The target is a DUF6950 domain-containing protein from Brevundimonas.

Target sequence: MLDAFLETMAATPFVDGESDCALTLADWVMVATGFPDPASHLRGRYSTALQRERLVRAKGGLHAVVAECALLAGLRPASQPARGDVGTLRMGRQVLAGICTGQRWAVKSSRGVDVFFPDSVIFAWRVPHG

Starting nanobody, numbered sequentially: QVQLVESGGGLVQAGGSLRLSCAASGRTDGINLMGWFRQAPGKEREFVAVVHFVLDTEDYAHSVKGRFTISRDNAKNTVYLQMNSLKPEDTAVYYCAVLKIESPESYFQYWGQGTQVTVSS

A model of the two together, with the target as the first chain:
């Protein structure tokens, strides 16, 4: 399930407000759980990087955006991330949103999907999946 | 610390209406969202309706859209859930929830004790 999703994620163009780093996490949660879209309040609300950055800043940062979506999806905190979990990551001075692949994390960006070891995991949520 | 007090639950016949309220008190600065979740016996807790404080917008679960309306009284740190055209499937304990974010590493969820809503056929 996750491998097939990651292939789709890599093949899908990055589009602000449709398929971007945060919305890709919501897509995974929907596929994995079958629950309603936890990011329905975000989709179509922005269409440029500048609009996205303004919305994210207004909400208190990317970490706040991801935490809100996790609550709406009913996800519980995961102190030890496992394959399929979603979270916020630190890489240098950046906060990134990603999906745990086991020991590494997959992140969607305008350049595609990168899989790497982050400097640290800021916070993670358990995504139940079959 | 945020304390949440729900009220307005009860027994109602199908097609009827109820209005739930949730008052937040304590350290209420920095709330990101506030709203309602519900849990029916033997089921997982599910999203019902929220107010997104920064955007000042509302969002609803598909199953309640058009029947339920969430609203906010900023002066009282209170949200209301107007539930119309109630169905037996709406029977659940309704929980008020708040998400508060103090820093990139500090996420706090606060939950009320819940209020029972029972819709008889």
């Amino acid at each position: 399930m996750l491998d097939a999703f990651l292939e789709t994620m890599a093949a899908t163009p990055f589009v602000d407000g449709e398929s971007d780093c945060a919305l890709t996490l919501a897509d995974w949660v929907m596929v994995a759980t079958g629950f309603p879209d936890p990011a329905s309040h975000l989709r179509g609300r922005y269409s440029t990087a500048l609009q996205r950055e303004r919305l994210v800043r207004a909400k208190g940062g990317l970490h706040a955006v991801v935490a809100e979506c996790a609550l709406l999806a009913g996800l519980r905190p995961a102190s030890q991330p496992a394959r399929g979990d979603v979270g916020t990551l630190r890489m240098g001075r950046q906060v990134l949103a990603g999906i745990c692949t086991g020991q590494r994390w997959a992140v969607k960006s305008s350049r595609g999907v990168d899989v790497f070891f982050p400097d640290s995991v800021i916070f993670a949520w358990r995504v139940p999946h079959g | 610390q945020v304390q949440l007090v729900e009220s307005g639950g009860g027994l109602v016949q199908a097609g009827g209406s109820l209005r739930l309220s949730c008052a937040a008190s304590g350290r209420t600065d920095g709330i990101n969202l506030m709203g309602w979740f519900r849990q029916a016996p033997g089921k997982e807790r599910e999203f019902v309706a929220v107010v997104h404080f920064v955007l000042d917008t509302e969002d609803y679960a598909h199953s309640v859209k058009g029947r339920f309306t969430i609203s906010r009284d900023n002066a009282k740190n209170t949200v209301y859930l107007q539930m119309n055209s109630l169905k037996p499937e709406d029977t659940a304990v309704y929980y008020c929830a708040v998400l508060k974010i103090e820093s990139p590493e500090s996420y706090f969820q606060y939950w009320g004790q819940g209020t029972q809503v029972t819709v008889s056929s």

All structures and binding outcomes here are computed, with no affinity measurements behind them.

## Candidate 1: L33V and Q109E

With L33V in CDR1 and Q109E in CDR3, the nanobody is more likely to bind, by the model. The shorter V33 keeps leucine's contacts with target E68 and L71, while E109 only grazes L71, which glutamine lay against. The backbone of binder S106 gains a hydrogen bond to target H63, though binder P104 and W111 lose contacts. Neither edit can be credited alone, and both enter the running best.

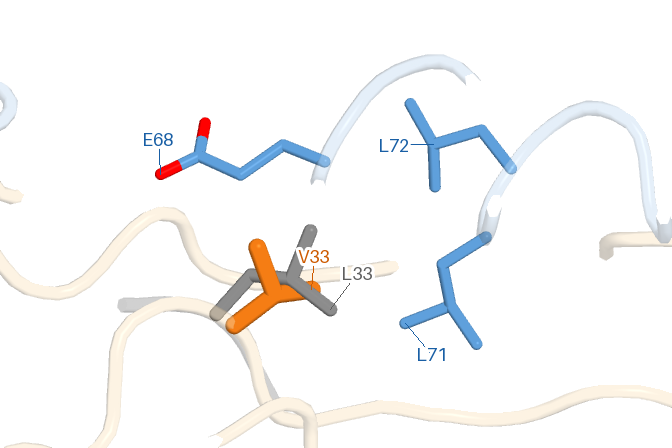
L33V beside target E68, L71 and L72, with the old side chain gray, the new one orange and target residues blue. Throughout, dashed lines are the polar contacts of just the one model drawn; the text counts only contacts that most of the models share.

## Candidate 2: F108E

F108E in CDR3 leaves predicted binding about level. Neither the aromatic ring nor the carboxylate makes lasting contact with the target, which may explain the indifference. The running best keeps F108.

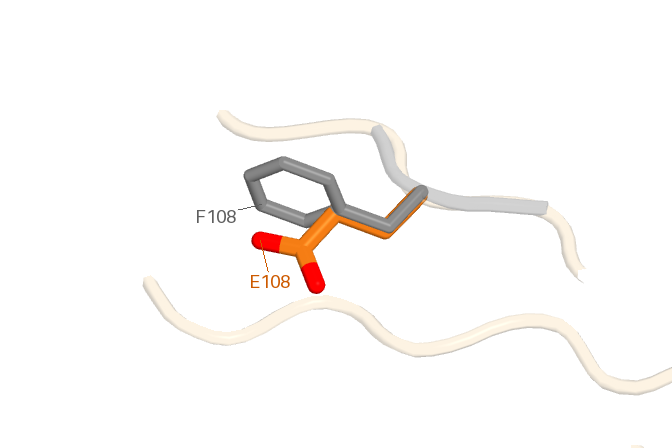
F108E, with no target residue close enough to draw.

## Candidate 3: S106N

S106N in CDR3 is predicted to weaken binding. The serine's backbone hydrogen bond to target H63 disappears, and asparagine finds no replacement. Since that bond uses the main chain, the edit may act by shifting the loop. S106 stays.

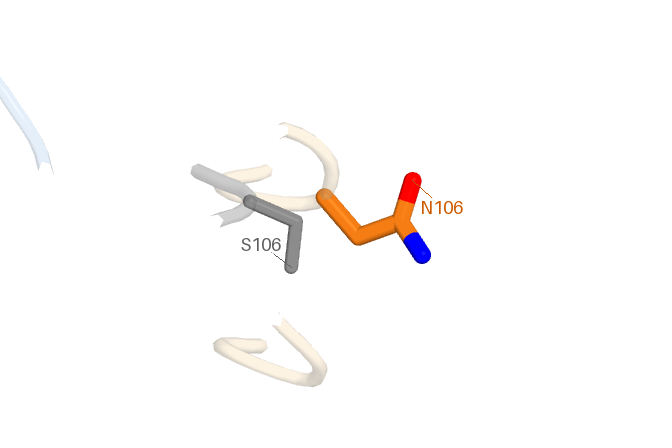
S106N, with the old binder laid onto the new pose and no target residue nearby.

## Candidate 4: Y107T

Y107T in CDR3 is superior by the score. Tyrosine reaches target A67, P77, F123 and W125, whereas threonine nestles against H63, A64 and A67 and hydrogen-bonds to H63. A short hydroxyl-bearing side chain plausibly fits closer to this alanine-rich helix. Elsewhere, binder H52 trades target H41 for a hydrogen bond to K59, and binder W111 returns to target L71 as V33 and L99 leave it. T107 joins the running best.

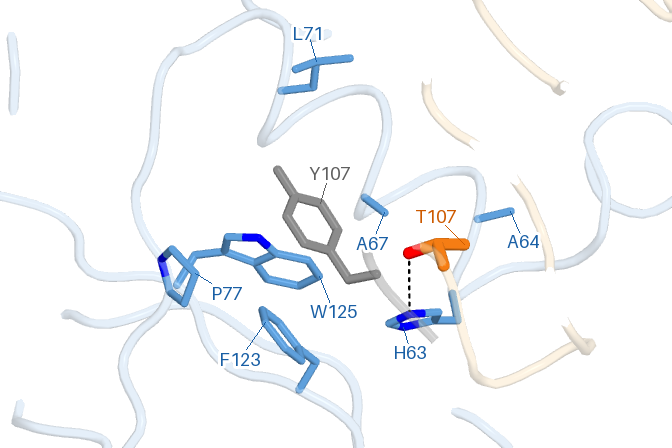
Y107T among target H63, A64, A67, L71, P77, F123 and W125.

## Candidate 5: V54P

The CDR2 edit V54P makes the design far less likely to bind, by the model. Valine only brushes target A58, yet with proline the complex cannot be placed reliably. Proline restricts the backbone and lacks an amide hydrogen, so it may distort the loop. The edit is dropped.

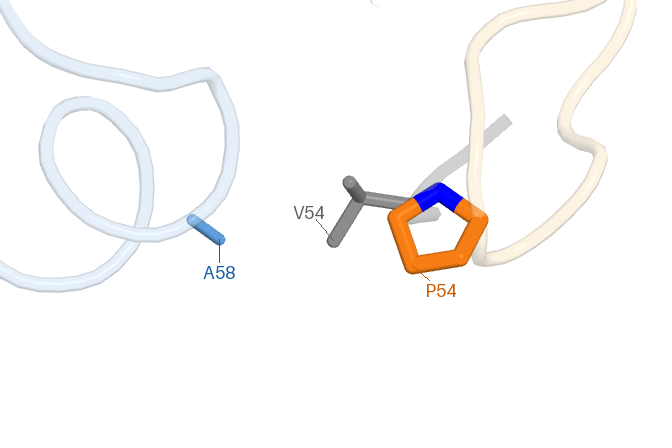
V54P near target A58, laid onto the earlier pose.

## Candidate 6: V33L and T107Y

Restoring two starting residues through V33L and T107Y is inferior by the score. L33 adds target L72 to valine's contact with E68. Y107 returns to P77, F123 and W125 but gives up threonine's hydrogen bond to H63. The result agrees with candidate 4, although the two edits' shares cannot be separated. V33 and T107 remain.

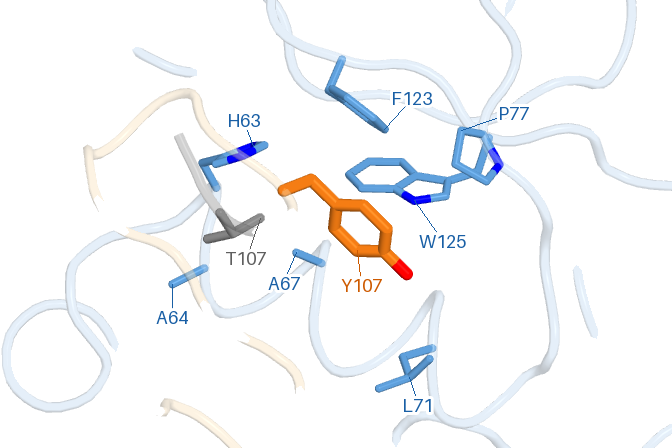
T107Y among target H63, A64, A67, L71, P77, F123 and W125.

## Candidate 7: D59F

Predicted binding weakens sharply with D59F in CDR2. Aspartate rests against target H41, and the phenylalanine variant has no dependable docking arrangement. A bulky nonpolar ring may suit this polar neighbor poorly. The running best retains D59.

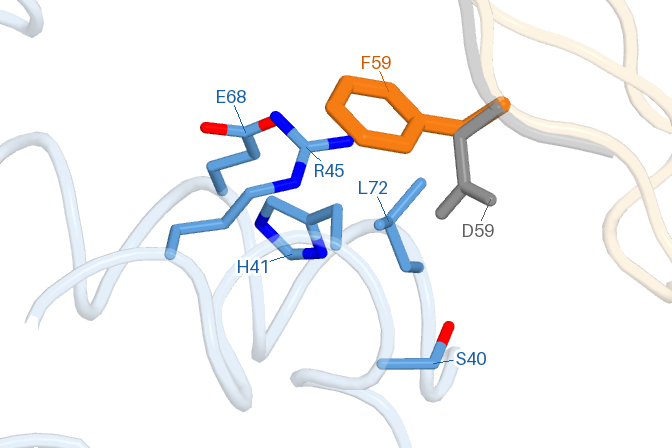
D59F laid onto the earlier pose, near target S40, H41, R45, E68 and L72.

## Candidate 8: V33F

V33F is less likely to bind, by the model. Phenylalanine extends valine's contact with target E68 to L71 and L72, but binder H52 and L55 both lose hold of target K59. Extra bulk here seems to displace CDR2, so touching more of the target need not help. V33 is kept.

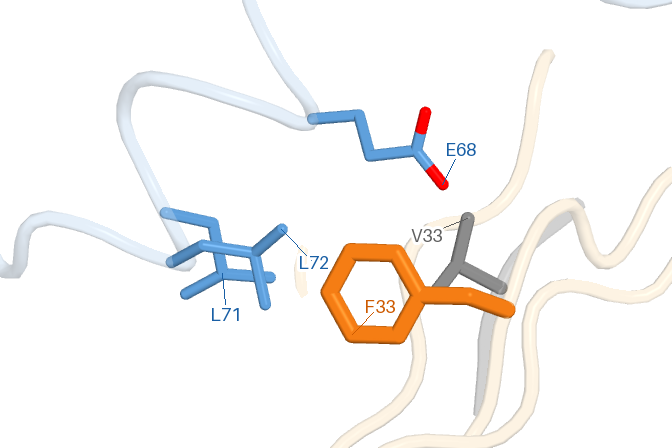
V33F against target E68, L71 and L72.

## Candidate 9: N32L

N32L in CDR1 is predicted to strengthen binding. Asparagine hydrogen-bonds to the backbone of target K59, while leucine lies against K59, A64 and E68. Covering the alanine and the nonpolar stems of the two charged residues probably outweighs the lost bond. Binder V54 also settles against target A58 and K59, and binder H52 moves from K59 back to H41. L32 is carried into the running best.

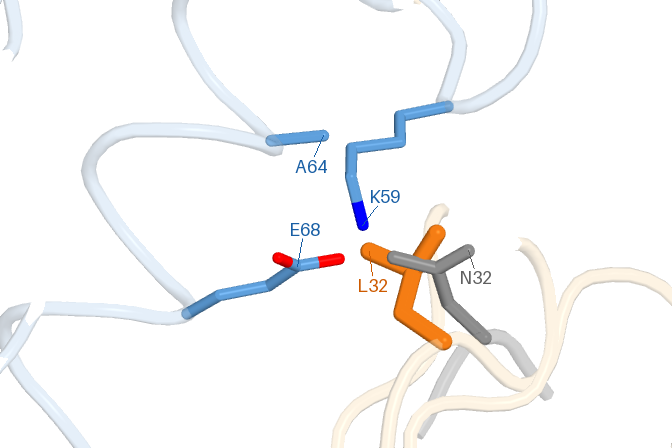
N32L beside target K59, A64 and E68.

## Candidate 10: H52D and I101L

Together, H52D in CDR2 and I101L in CDR3 score about even with the running best. Histidine touches target H41 and L72, whereas aspartate forms a salt bridge with K59 but sits near the like-charged E68. L101 keeps isoleucine's contact with target G60, and binder L32 loses K59 and E68. Gains and losses may cancel, and neither edit is kept.

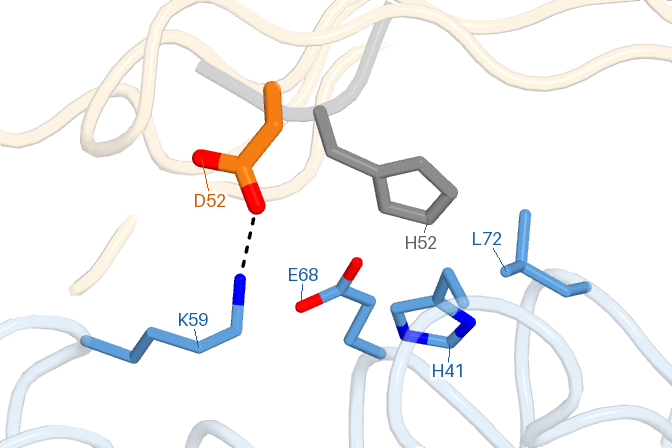
H52D among target H41, K59, E68 and L72.

## Candidate 11: H52L and I101V

The pair H52L and I101V is far inferior by the score. The nanobody docks differently: L52 leaves target H41 and L72 for A49 and E53, while V101 leaves G60 for R57 and a backbone hydrogen bond to R54. This candidate alone cannot say which edit drives the move. Both are discarded.

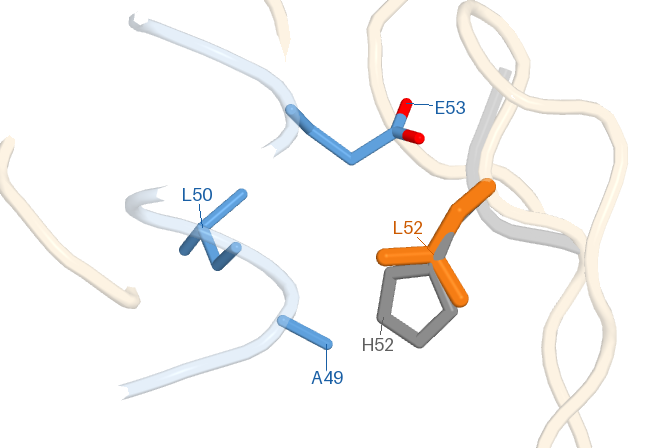
H52L near target A49, L50 and E53, with the old binder laid onto the new pose.

## Candidate 12: H52L

On its own, H52L is predicted to weaken binding greatly. Histidine's contacts with target H41 and L72 give way to no trustworthy placement, so this edit could account for the previous result. Since aspartate is tolerated alongside I101L, the position seems to need a polar group near target K59 and E68. H52 stays.

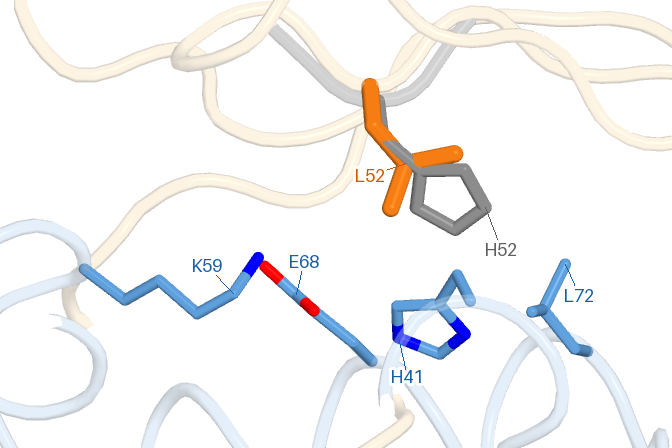
H52L laid onto the earlier pose, among target H41, K59, E68 and L72.

## Candidate 13: G30N

By the model, G30N in CDR1 is much less likely to bind. Glycine has no persistent target contact, yet the variant's position on the target becomes uncertain. The contacts do not explain this, and G30 is retained.

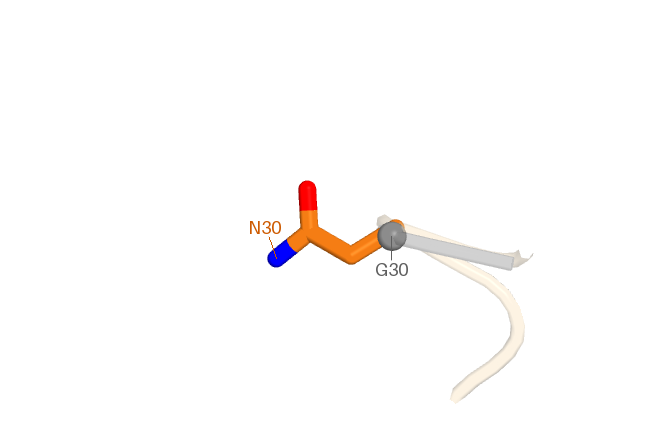
G30N laid onto the earlier pose, with no target residue nearby.

## Candidate 14: K100R

K100R in CDR3 is markedly inferior by the score. Lysine does not steadily engage the target and arginine preserves its charge, but no reliable complex emerges. The interface offers no evident reason. The running best keeps K100.

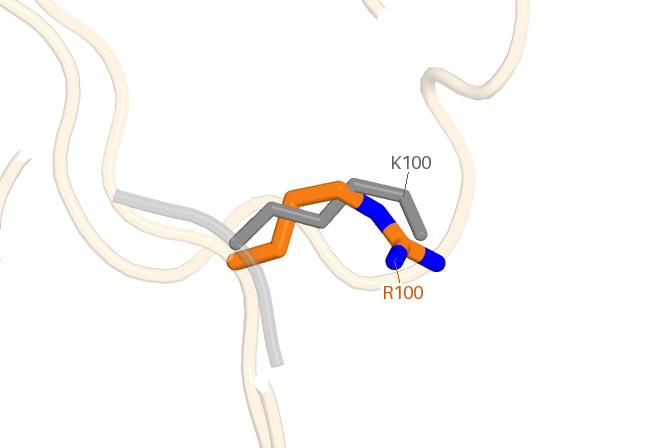
K100R laid onto the earlier pose, with no target residue in range.

## Candidate 15: T57W

T57W in CDR2 brings a large drop in predicted binding. Threonine just skims target R45, whereas tryptophan leans on H41. Binder L55 loses H41 and binder L32 loses target E68, although binder H52 gains a hydrogen bond to E68. The indole may crowd out better-fitting neighbors, and it is not adopted.

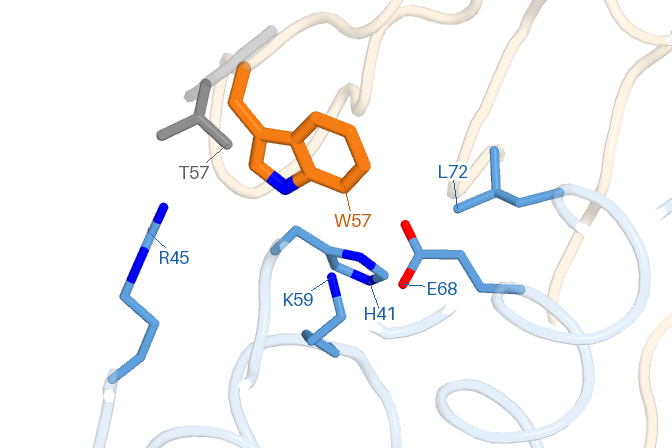
T57W near target H41, R45, K59, E68 and L72.

## Candidate 16: G30N and I101V

Combining G30N with I101V is predicted to weaken binding severely. Previously only I101 of the two touches the target, at G60, and now the model cannot settle on a complex. This resembles G30N alone, so valine need not be responsible. Neither edit goes forward.

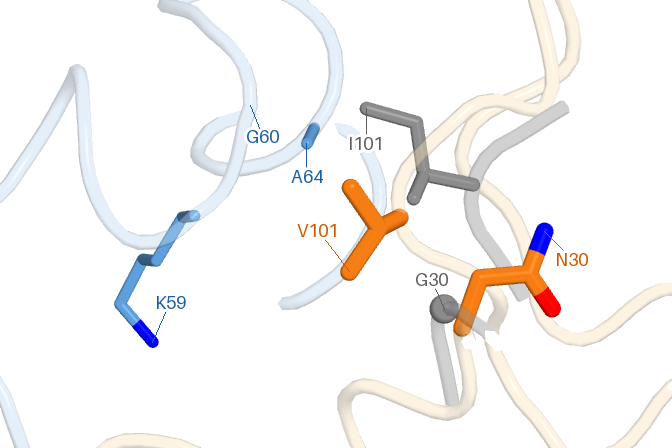
I101V and G30N laid onto the earlier pose, with target K59, G60 and A64.

## Candidate 17: G30N and F108E

With G30N and F108E, the design is about as likely to bind as the running best, by the model. Neither position holds a target contact before or after. Binder H52 gains a hydrogen bond to target E68, while binder V33, I101 and T107 each lose an interaction. The contacts do not show why N30 is tolerated here, but glycine is evidently not indispensable. The running best is unchanged.

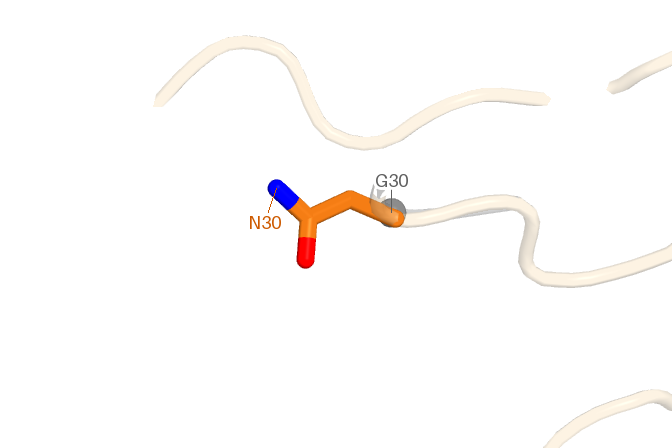
G30N, with no target residue close enough to draw.

## Candidate 18: I101V

I101V alone makes little difference to predicted binding. Isoleucine rests on target G60, and the shorter valine only lightly meets K59, G60 and A64. That contact appears dispensable, pointing to the accompanying edits in candidates 11 and 16. I101 stays.

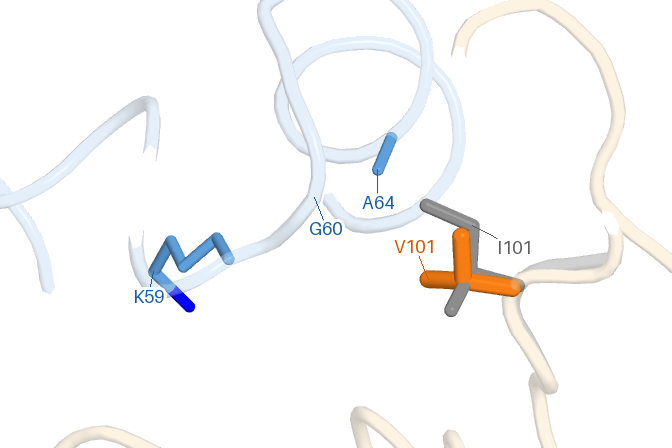
I101V near target K59, G60 and A64.

## What the target wants

Candidate 9 is the overall best, carrying N32L, L33V, Y107T and Q109E. It is far superior to the start by the score, with a moderately confident predicted interface.

Final sequence: QVQLVESGGGLVQAGGSLRLSCAASGRTDGILVMGWFRQAPGKEREFVAVVHFVLDTEDYAHSVKGRFTISRDNAKNTVYLQMNSLKPEDTAVYYCAVLKIESPESTFEYWGQGTQVTVSS

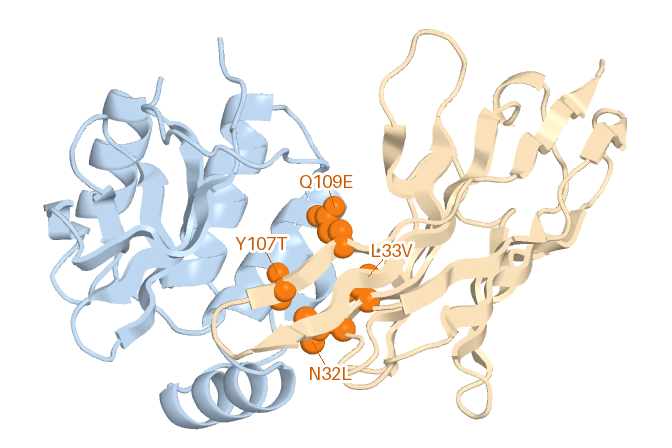
The final complex, with the target pale blue, the binder pale orange and side chains that differ from the start as orange spheres.

The predictions favor compact side chains along the target helix from H63 to L72: leucine at binder 32 against K59, A64 and E68, valine at 33, and threonine at 107 bonding to H63. Binder L99 covers target A67 and E68, framework F37, F47 and W111 meet L71 or L72, and binder E105 forms a salt bridge with target R90, though these positions go untested.

In CDR2, the predictions favor a polar residue at 52, with V54 and L55 against target K59 and its neighbors, and D59 retained. They disfavor aromatic bulk at binder 33, 57, 59 and 107, leucine at 52, proline at 54 and asparagine at 106. Positions 101 and 108 tolerate the changes tried, but distance from the target is no guarantee of safety: K100R is costly, as is G30N unless paired with F108E.